The target is an S24 family peptidase from Alistipes.

Target sequence: METTLIPKCDGGLRIVGDSMYPLLKSGDIVFYKQVHDIMHSIIWGEMYLISFYIDGDEYVSGKYLQKSDIPDHIVLVSYNEHHKPMEIHINRIRALAFIKASLRLNSLK

Starting nanobody, numbered sequentially along the chain: DVQLVESGGGLVQAGGSLRLSCAASGFTFSNSDMYWGRQAPGKGREWVSGIDRSGIIKAYASSVKGRFTISRDNAKNTLYLQMNNLKPEDTALYYCVKTRQQLIHGPPFGGGKDYWGQGTQVTVSS

Predicted starting complex, target first:
């Protein structure tokens, strides 16, 4: 099943973890278009694919981005309410992308 | 220890065909999305084609679409690239890649660490 049905985007990767459950489940494939001007292009309250660092470890996750009361910080909000919001400095962001589409394959493990 | 061993490269005339293989070990191959990359002389690495763990989703760079076919055999822990109608600009070191970010389409997002094979040389003469 080769296809060119993937929407125009910069790439696609498989989500891990449950921070966006049940909107996005672990194993879902997201197709994304990269945001190059992080400081000026965020639409607050929208869902993004974000790569960020905590204590030297990189995390890639879907998150809603919200304004912070702290200068140069943003708030990462998970759809899954069991994940508490995180406030991070913008310099911890490695990459940011708008999610264009998602795909869930229902296959045996 | 992740191991990726590519084979099947060689010298071929333009218009010819080659089939590359990548033997994978040291991880559960059937749970890994995979891709082929290449590096031409004097150029950076280029994503060529990706395939999901089930073999259902396949993606290709525009420069190879319609000429290359990616496939996998999960029973044999092997990734394949069938290359048809080869052109001199396809000359490169080809390598299979296991990505930690489970990348299926396009270049890596963020700074994730990939595992690369040593590669197999493909040389296309005009």
């Amino acid at each position: 099943m080769e296809t060119t049905l993937i929407p125009k985007c910069d790439g696609g990767l498989r989500i891990v973890g449950d921070s966006m459950y049940p909107l996005l489940k672990s194993g879902d494939i997201v197709f994304y278009k990269q945001v190059h001007d992080i400081m000026h292009s965020i639409i607050w309250g929208e869902m993004y694919l974000i790569s960020f660092y905590i204590d030297g470890d990189e995390y890639v996750s879907g998150k809603y981005l919200q304004k912070s009361d702290i200068p140069d910080h943003i708030v990462l909000v998970s759809y899954n309410e069991h994940h508490k919001p995180m406030e991070i400095h913008i310099n911890r962001i490695r990459a940011l992308a708008f999610i264009k589409a998602s795909l869930r394959l229902n296959s045996l493990k | 220890d992740v191991q990726l061993v590519e084979s099947g490269g060689g010298l071929v005339q333009a218009g010819g065909s080659l089939r590359l293989s990548c033997a994978a070990s040291g991880f559960t191959f059937s749970n890994s999305d995979m891709y082929w990359g290449r590096q031409a002389p004097g150029k950076g690495r280029e994503w060529v084609s990706g395939i999901d763990r089930s073999g259902i989703i396949k993606a290709y760079a525009s420069s190879v679409k319609g000429r290359f076919t990616i496939s996998r055999d999960n029973a044999k822990n092997t990734l394949y690239l069938q290359m048809n109608n080869l052109k001199p600009e396809d000359t490169a070191l080809y390598y299979c890649v296991k990505t930690r970010q489970q990348l299926i389409h396009g270049p890596p997002f963020g700074g994730g660490k990939d595992y690369w094979g040593q590669g197999t040389q493909v040389t296309v003469s005009s």

All structures and effects on binding described here are computed, and none has been checked by experiment.

## Variant 1: Q102→H

In the nanobody's CDR3, Q102 lies against target R14, and their backbones share a hydrogen bond. Q102→H is predicted to be helpful and is carried forward. Histidine keeps both contacts, while binder Q101 gains a hydrogen bond to target E58. The more rigid side chain may help settle this stretch of the loop.

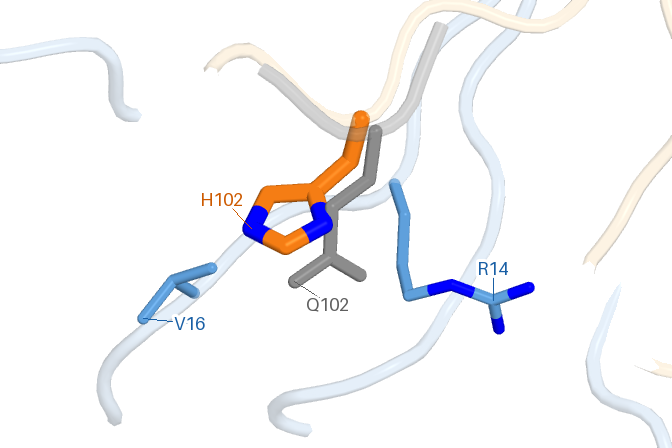
Q102→H, with the old side chain in gray, the new one in orange, and target R14 and V16 in blue. The close-ups each come from a single predicted structure, whose polar contacts are dashed; the discussion ignores those that don't recur across predictions.

## Variant 2: F109→W

F109 in CDR3 nestles in a largely hydrophobic target patch formed by L13, Y32, L49, I50, S51, V60, A95, L96 and A97. F109→W underperforms the best design so far in silico. Tryptophan adds a hydrogen bond to target Y32, and binder I56 reaches target L105, but contact with target L13 and V60 is lost. The larger ring probably sits less snugly.

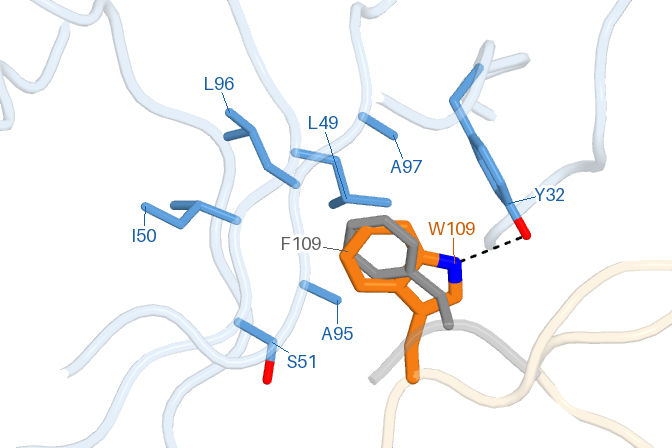
F109→W among target Y32, L49, I50, S51, A95, L96 and A97.

## Variant 3: R53→Y

R53 in CDR2 rests against target R14, although both are positively charged. With R53→Y, the modelled interface deteriorates. Tyrosine still touches R14 and removes the like-charge pairing, so the contacts leave this result unexplained.

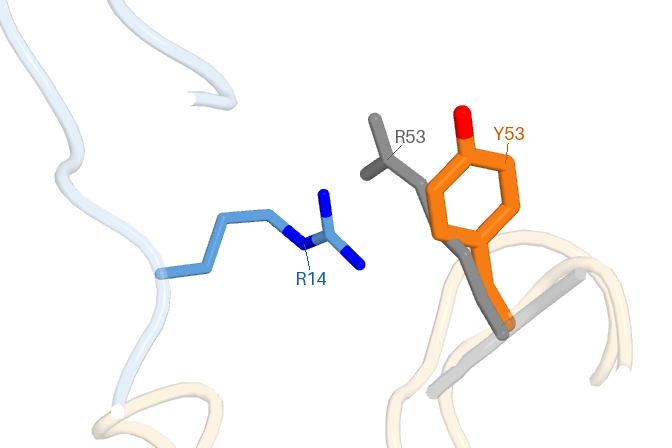
R53→Y beside target R14.

## Variant 4: I57→F

I57 in CDR2 makes hydrophobic contact with target L103 and L105. I57→F is predicted to be very harmful, and the nanobody can no longer be placed reliably on the target. A rigid aromatic ring may be too bulky here.

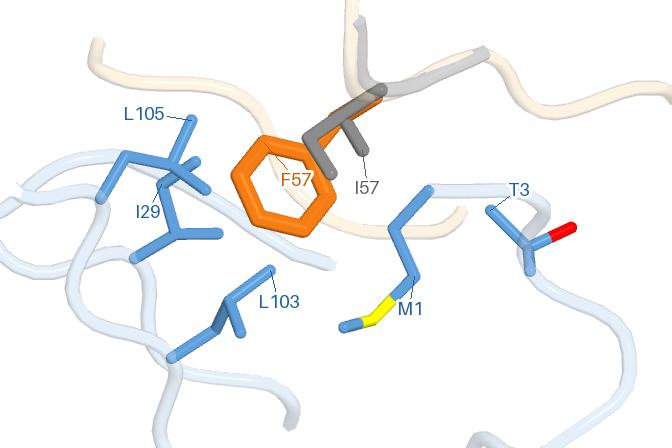
I57→F laid onto the earlier design's pose, with target M1, T3, I29, L103 and L105.

## Variant 5: H105→W

H105 in CDR3 covers target G11 and forms a backbone hydrogen bond with target G12. H105→W underperforms by a wide margin in silico. No trustworthy binding arrangement emerges, so crowding of the target strand by the large indole is only a possible cause.

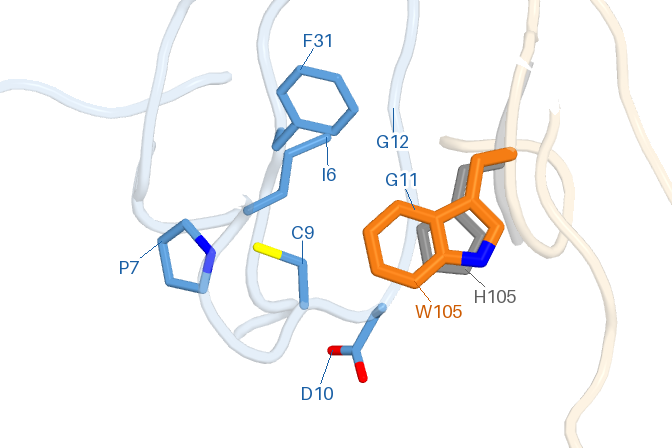
H105→W near target C9, D10, G11, G12 and F31.

## Variant 6: R53→Q

R53→Q puts a neutral amide in place of the CDR2 arginine that leans on target R14. The mutation is predicted to be harmful. Glutamine only grazes R14, and binder Q101 loses its hydrogen bond to target E58. These losses may outweigh any relief from charge repulsion.

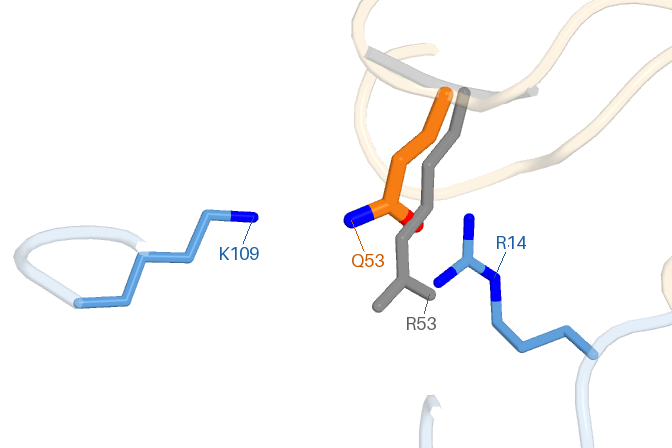
R53→Q with target R14 and K109.

## Variant 7: R53→D

R53→D reverses the binder's charge next to target R14. The variant underperforms in silico, even though aspartate forms salt bridges with target R14 and K109. Exposed salt bridges often yield little once the cost of shedding water is paid, and arginine may contribute something the contacts do not reveal. R53 stays.

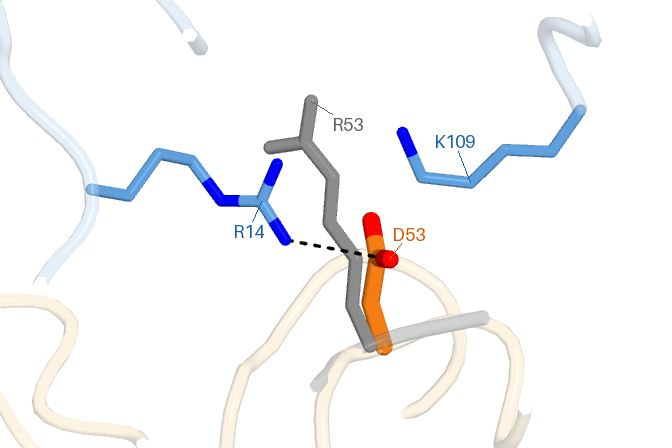
R53→D with target R14 and K109.

## Variant 8: L103→Q

The binder's L103, in CDR3, only brushes target G12, L13 and Y32. The modelled interface improves with L103→Q, which joins H102 in the best design so far. Glutamine forms hydrogen bonds to target Y32 and the backbone of target G12. Its amide probably satisfies polar groups that leucine cannot.

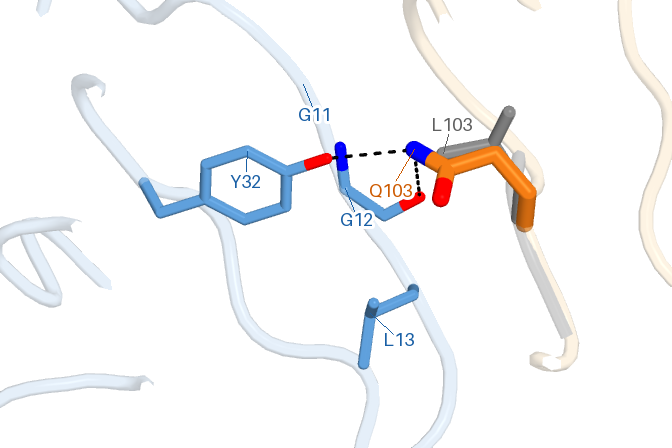
L103→Q near target G11, G12, L13 and Y32.

## Variant 9: I57→L

I57→L moves the branch point of the CDR2 side chain that touches target L103 and L105. It is predicted to be harmless but brings no clear gain, so it is not kept. Leucine instead meets target M1, I29 and F31, while binder Q101 touches target V60. One set of hydrophobic contacts seems to replace another of similar worth.

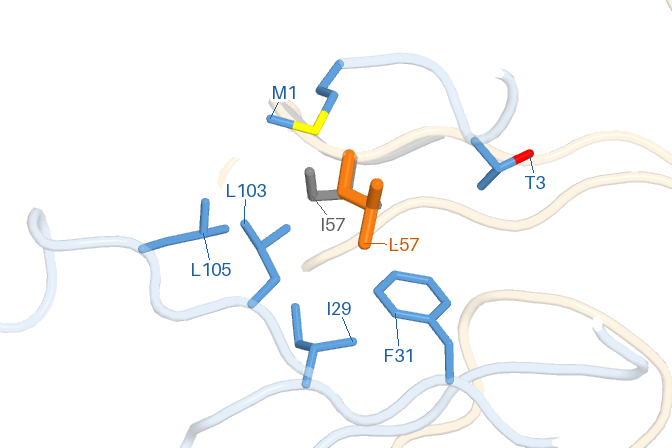
I57→L with target M1, T3, I29, F31, L103 and L105.

## Variant 10: H105→T

H105→T removes the CDR3 ring that lies over target G11, beside the backbone bond to G12. The modelled interface deteriorates. Threonine keeps that bond and adds its own to the G12 backbone, but no longer covers G11. Side-chain reach appears to matter more here than the added hydrogen bond.

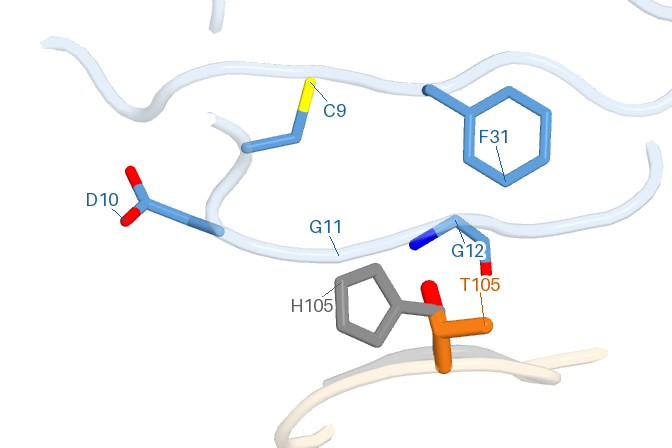
H105→T near target C9, D10, G11, G12 and F31.

## Variant 11: G106→A

G106 in CDR3 makes only glancing contact with target D10 and G11. G106→A is predicted to be strongly harmful, leaving the nanobody's placement uncertain. The loop may need a backbone shape that favors glycine, or it may lack room for even a methyl group.

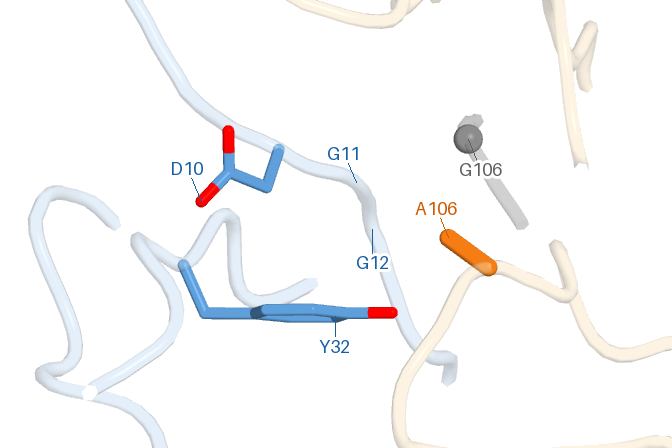
G106→A near target D10, G11, G12 and Y32.

## Variant 12: H102→A

H102→A trims the CDR3 residue that lies against target R14 and pairs with its backbone. In silico, it underperforms the best design so far. Both contacts survive, and the backbone of binder F109 gains a hydrogen bond to target R94. The contacts do not account for the decline, though a methyl group presumably covers less of R14 than a ring does.

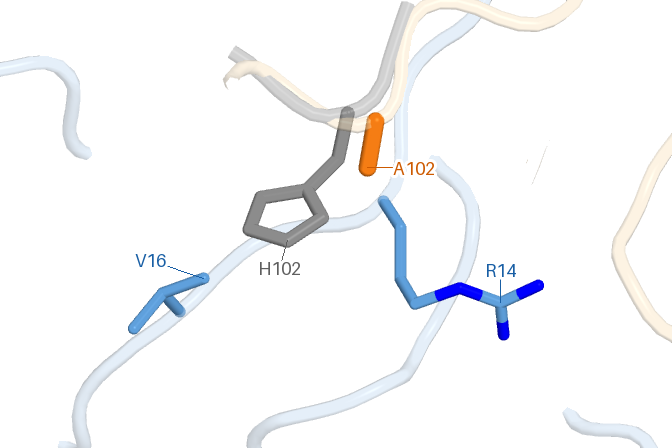
H102→A beside target R14 and V16.

## Variant 13: H102→Q, H105→W and G111→S

These CDR3 mutations come together: H102→Q beside target R14, H105→W over target G11 and G12, and G111→S where the binder backbone bonds to target E58. The modelled interface deteriorates sharply.

Q102 keeps the R14 contacts, W105 retains the G12 bond and touches target C9, G11 and F31, and S111 adds a hydrogen bond to E58. Binder Q101 also meets target V60, and the backbone of binder P107 bonds to target Y32. Added contacts thus need not mean a better design. Tryptophan is a suspect given variant 5, but the effects cannot be separated here.

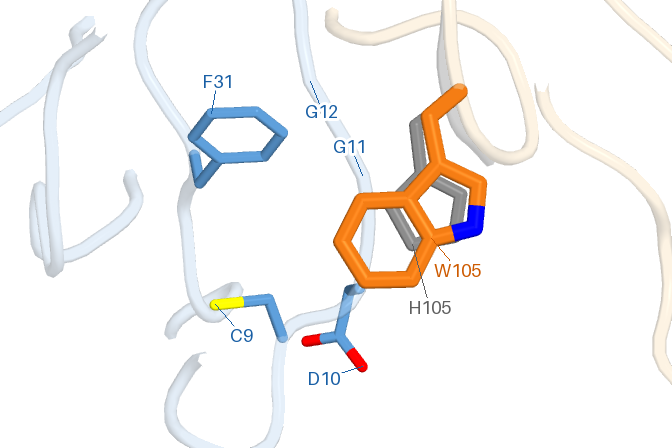
H105→W in variant 13, with target C9, D10, G11, G12 and F31.

## Variant 14: D33→E

D33 in CDR1 forms a salt bridge with target R14. D33→E performs about equally in silico and is not adopted. Glutamate keeps the bridge and rests against R14. Binder H102 gains a hydrogen bond to that arginine while binder D52 loses its salt bridge to it, so the changes may cancel.

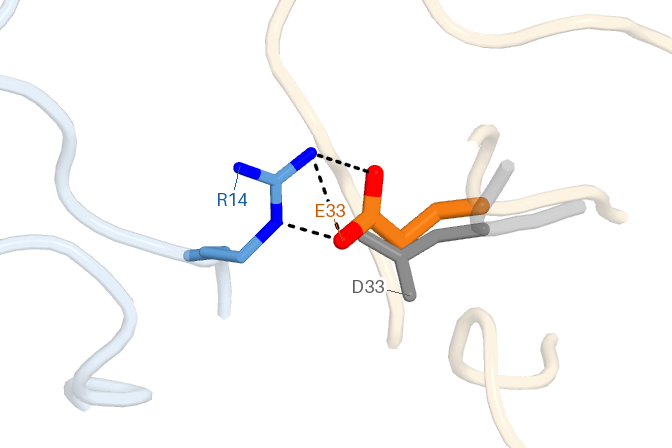
D33→E beside target R14.

## Variant 15: H105→F

H105→F places a nonpolar ring where the CDR3 histidine meets target G11 and G12. The mutation is predicted to be harmful. Phenylalanine keeps the backbone bond and spreads across target I6 and C9 through G12, but binder D52 loses its salt bridge with target R14. Accommodating the ring may disturb contacts elsewhere.

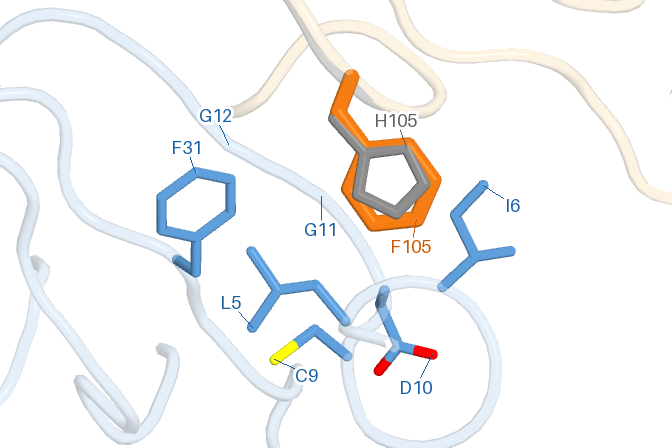
H105→F near target I6, C9, D10, G11, G12 and F31.

## Variant 16: F109→V

F109→V shrinks the CDR3 side chain seated in the target's hydrophobic patch around L13, L49 and V60. This variant underperforms severely in silico. Valine reaches only target Y32, which suggests that it is too short to anchor the loop.

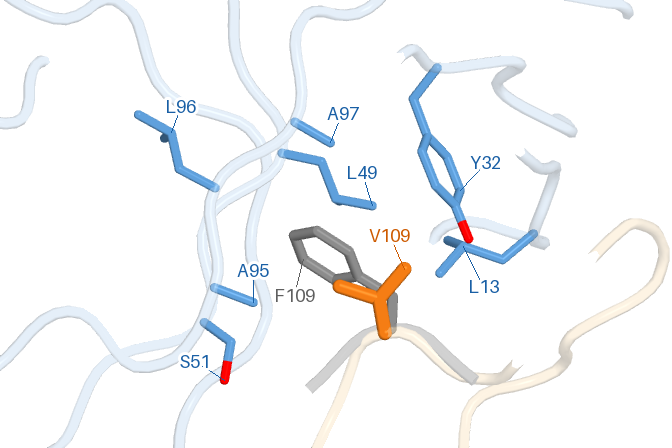
F109→V among target L13, Y32, L49, S51, A95, L96 and A97.

## Variant 17: I57→L, T99→S and H105→K

I57→L alters the CDR2 contact with target L103 and L105. In CDR3, T99→S changes a residue with no consistent target contact, and H105→K replaces the ring at target G11 and G12. Together they outperform the best design so far in silico, and all are kept.

L57 touches target T3, I29 and F31, while S99 still has no regular partner. K105 keeps the G12 backbone bond and lies along target T3, C9, G11 and F31, perhaps because a long, flexible chain offers reach without a ring's bulk. Leucine alone makes little difference in variant 9, so the gain probably involves lysine, serine or an interplay among the mutations.

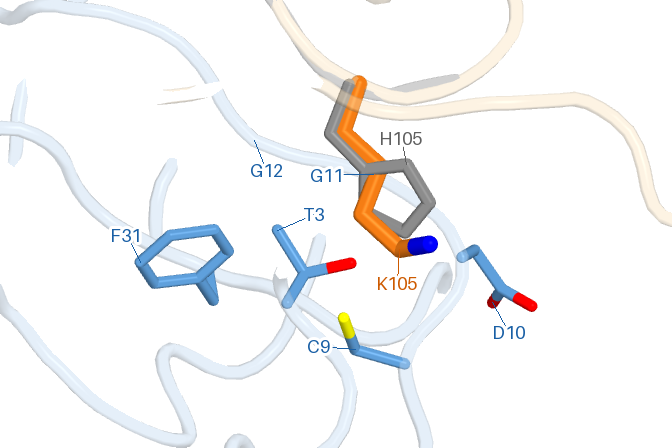
H105→K near target T3, C9, D10, G11, G12 and F31.

## What this target wants from a binder

The best design overall carries I57→L, T99→S, Q102→H, L103→Q and H105→K. It far outperforms the starting nanobody in silico, and its interface is modelled with confidence.

Final sequence: DVQLVESGGGLVQAGGSLRLSCAASGFTFSNSDMYWGRQAPGKGREWVSGIDRSGILKAYASSVKGRFTISRDNAKNTLYLQMNNLKPEDTALYYCVKSRQHQIKGPPFGGGKDYWGQGTQVTVSS

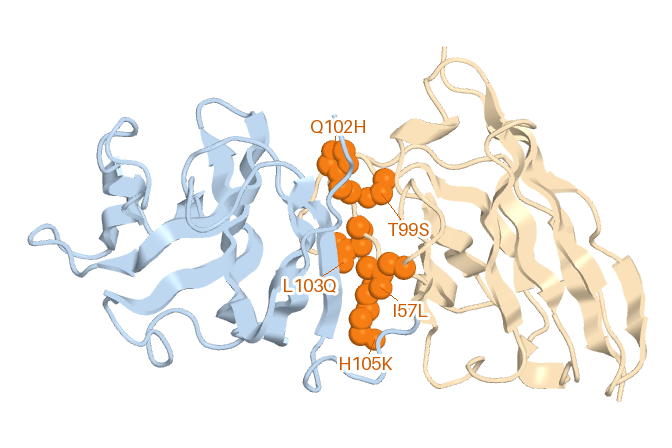
The final complex, with the target in pale blue, the binder in pale orange and the side chains that differ from the start as orange spheres.

The predictions favor a CDR3 held by backbone hydrogen bonds: binder H102 to target R14, I104 and K105 to target G12, and G111 and G112 to target E58. Among its side chains, they favor phenylalanine at 109 for the hydrophobic patch, glutamine at 103 for target G12 and Y32, histidine at 102 and glycine at 106. Flexible lysine suits position 105, at least alongside L57 and S99.

Outside CDR3, the preferred model meets target R14 with acidic residues at binder positions 33 and 52, and keeps R53 despite its like charge. Position 57 takes a medium-sized aliphatic side chain, while the backbones of binder I56 and K58 pair with target M1.

The predictions argue against tryptophan or valine at binder position 109, alanine at 102 or 106, and phenylalanine at 57. They also disfavor tryptophan, phenylalanine or threonine at 105, and tyrosine, glutamine or aspartate at 53.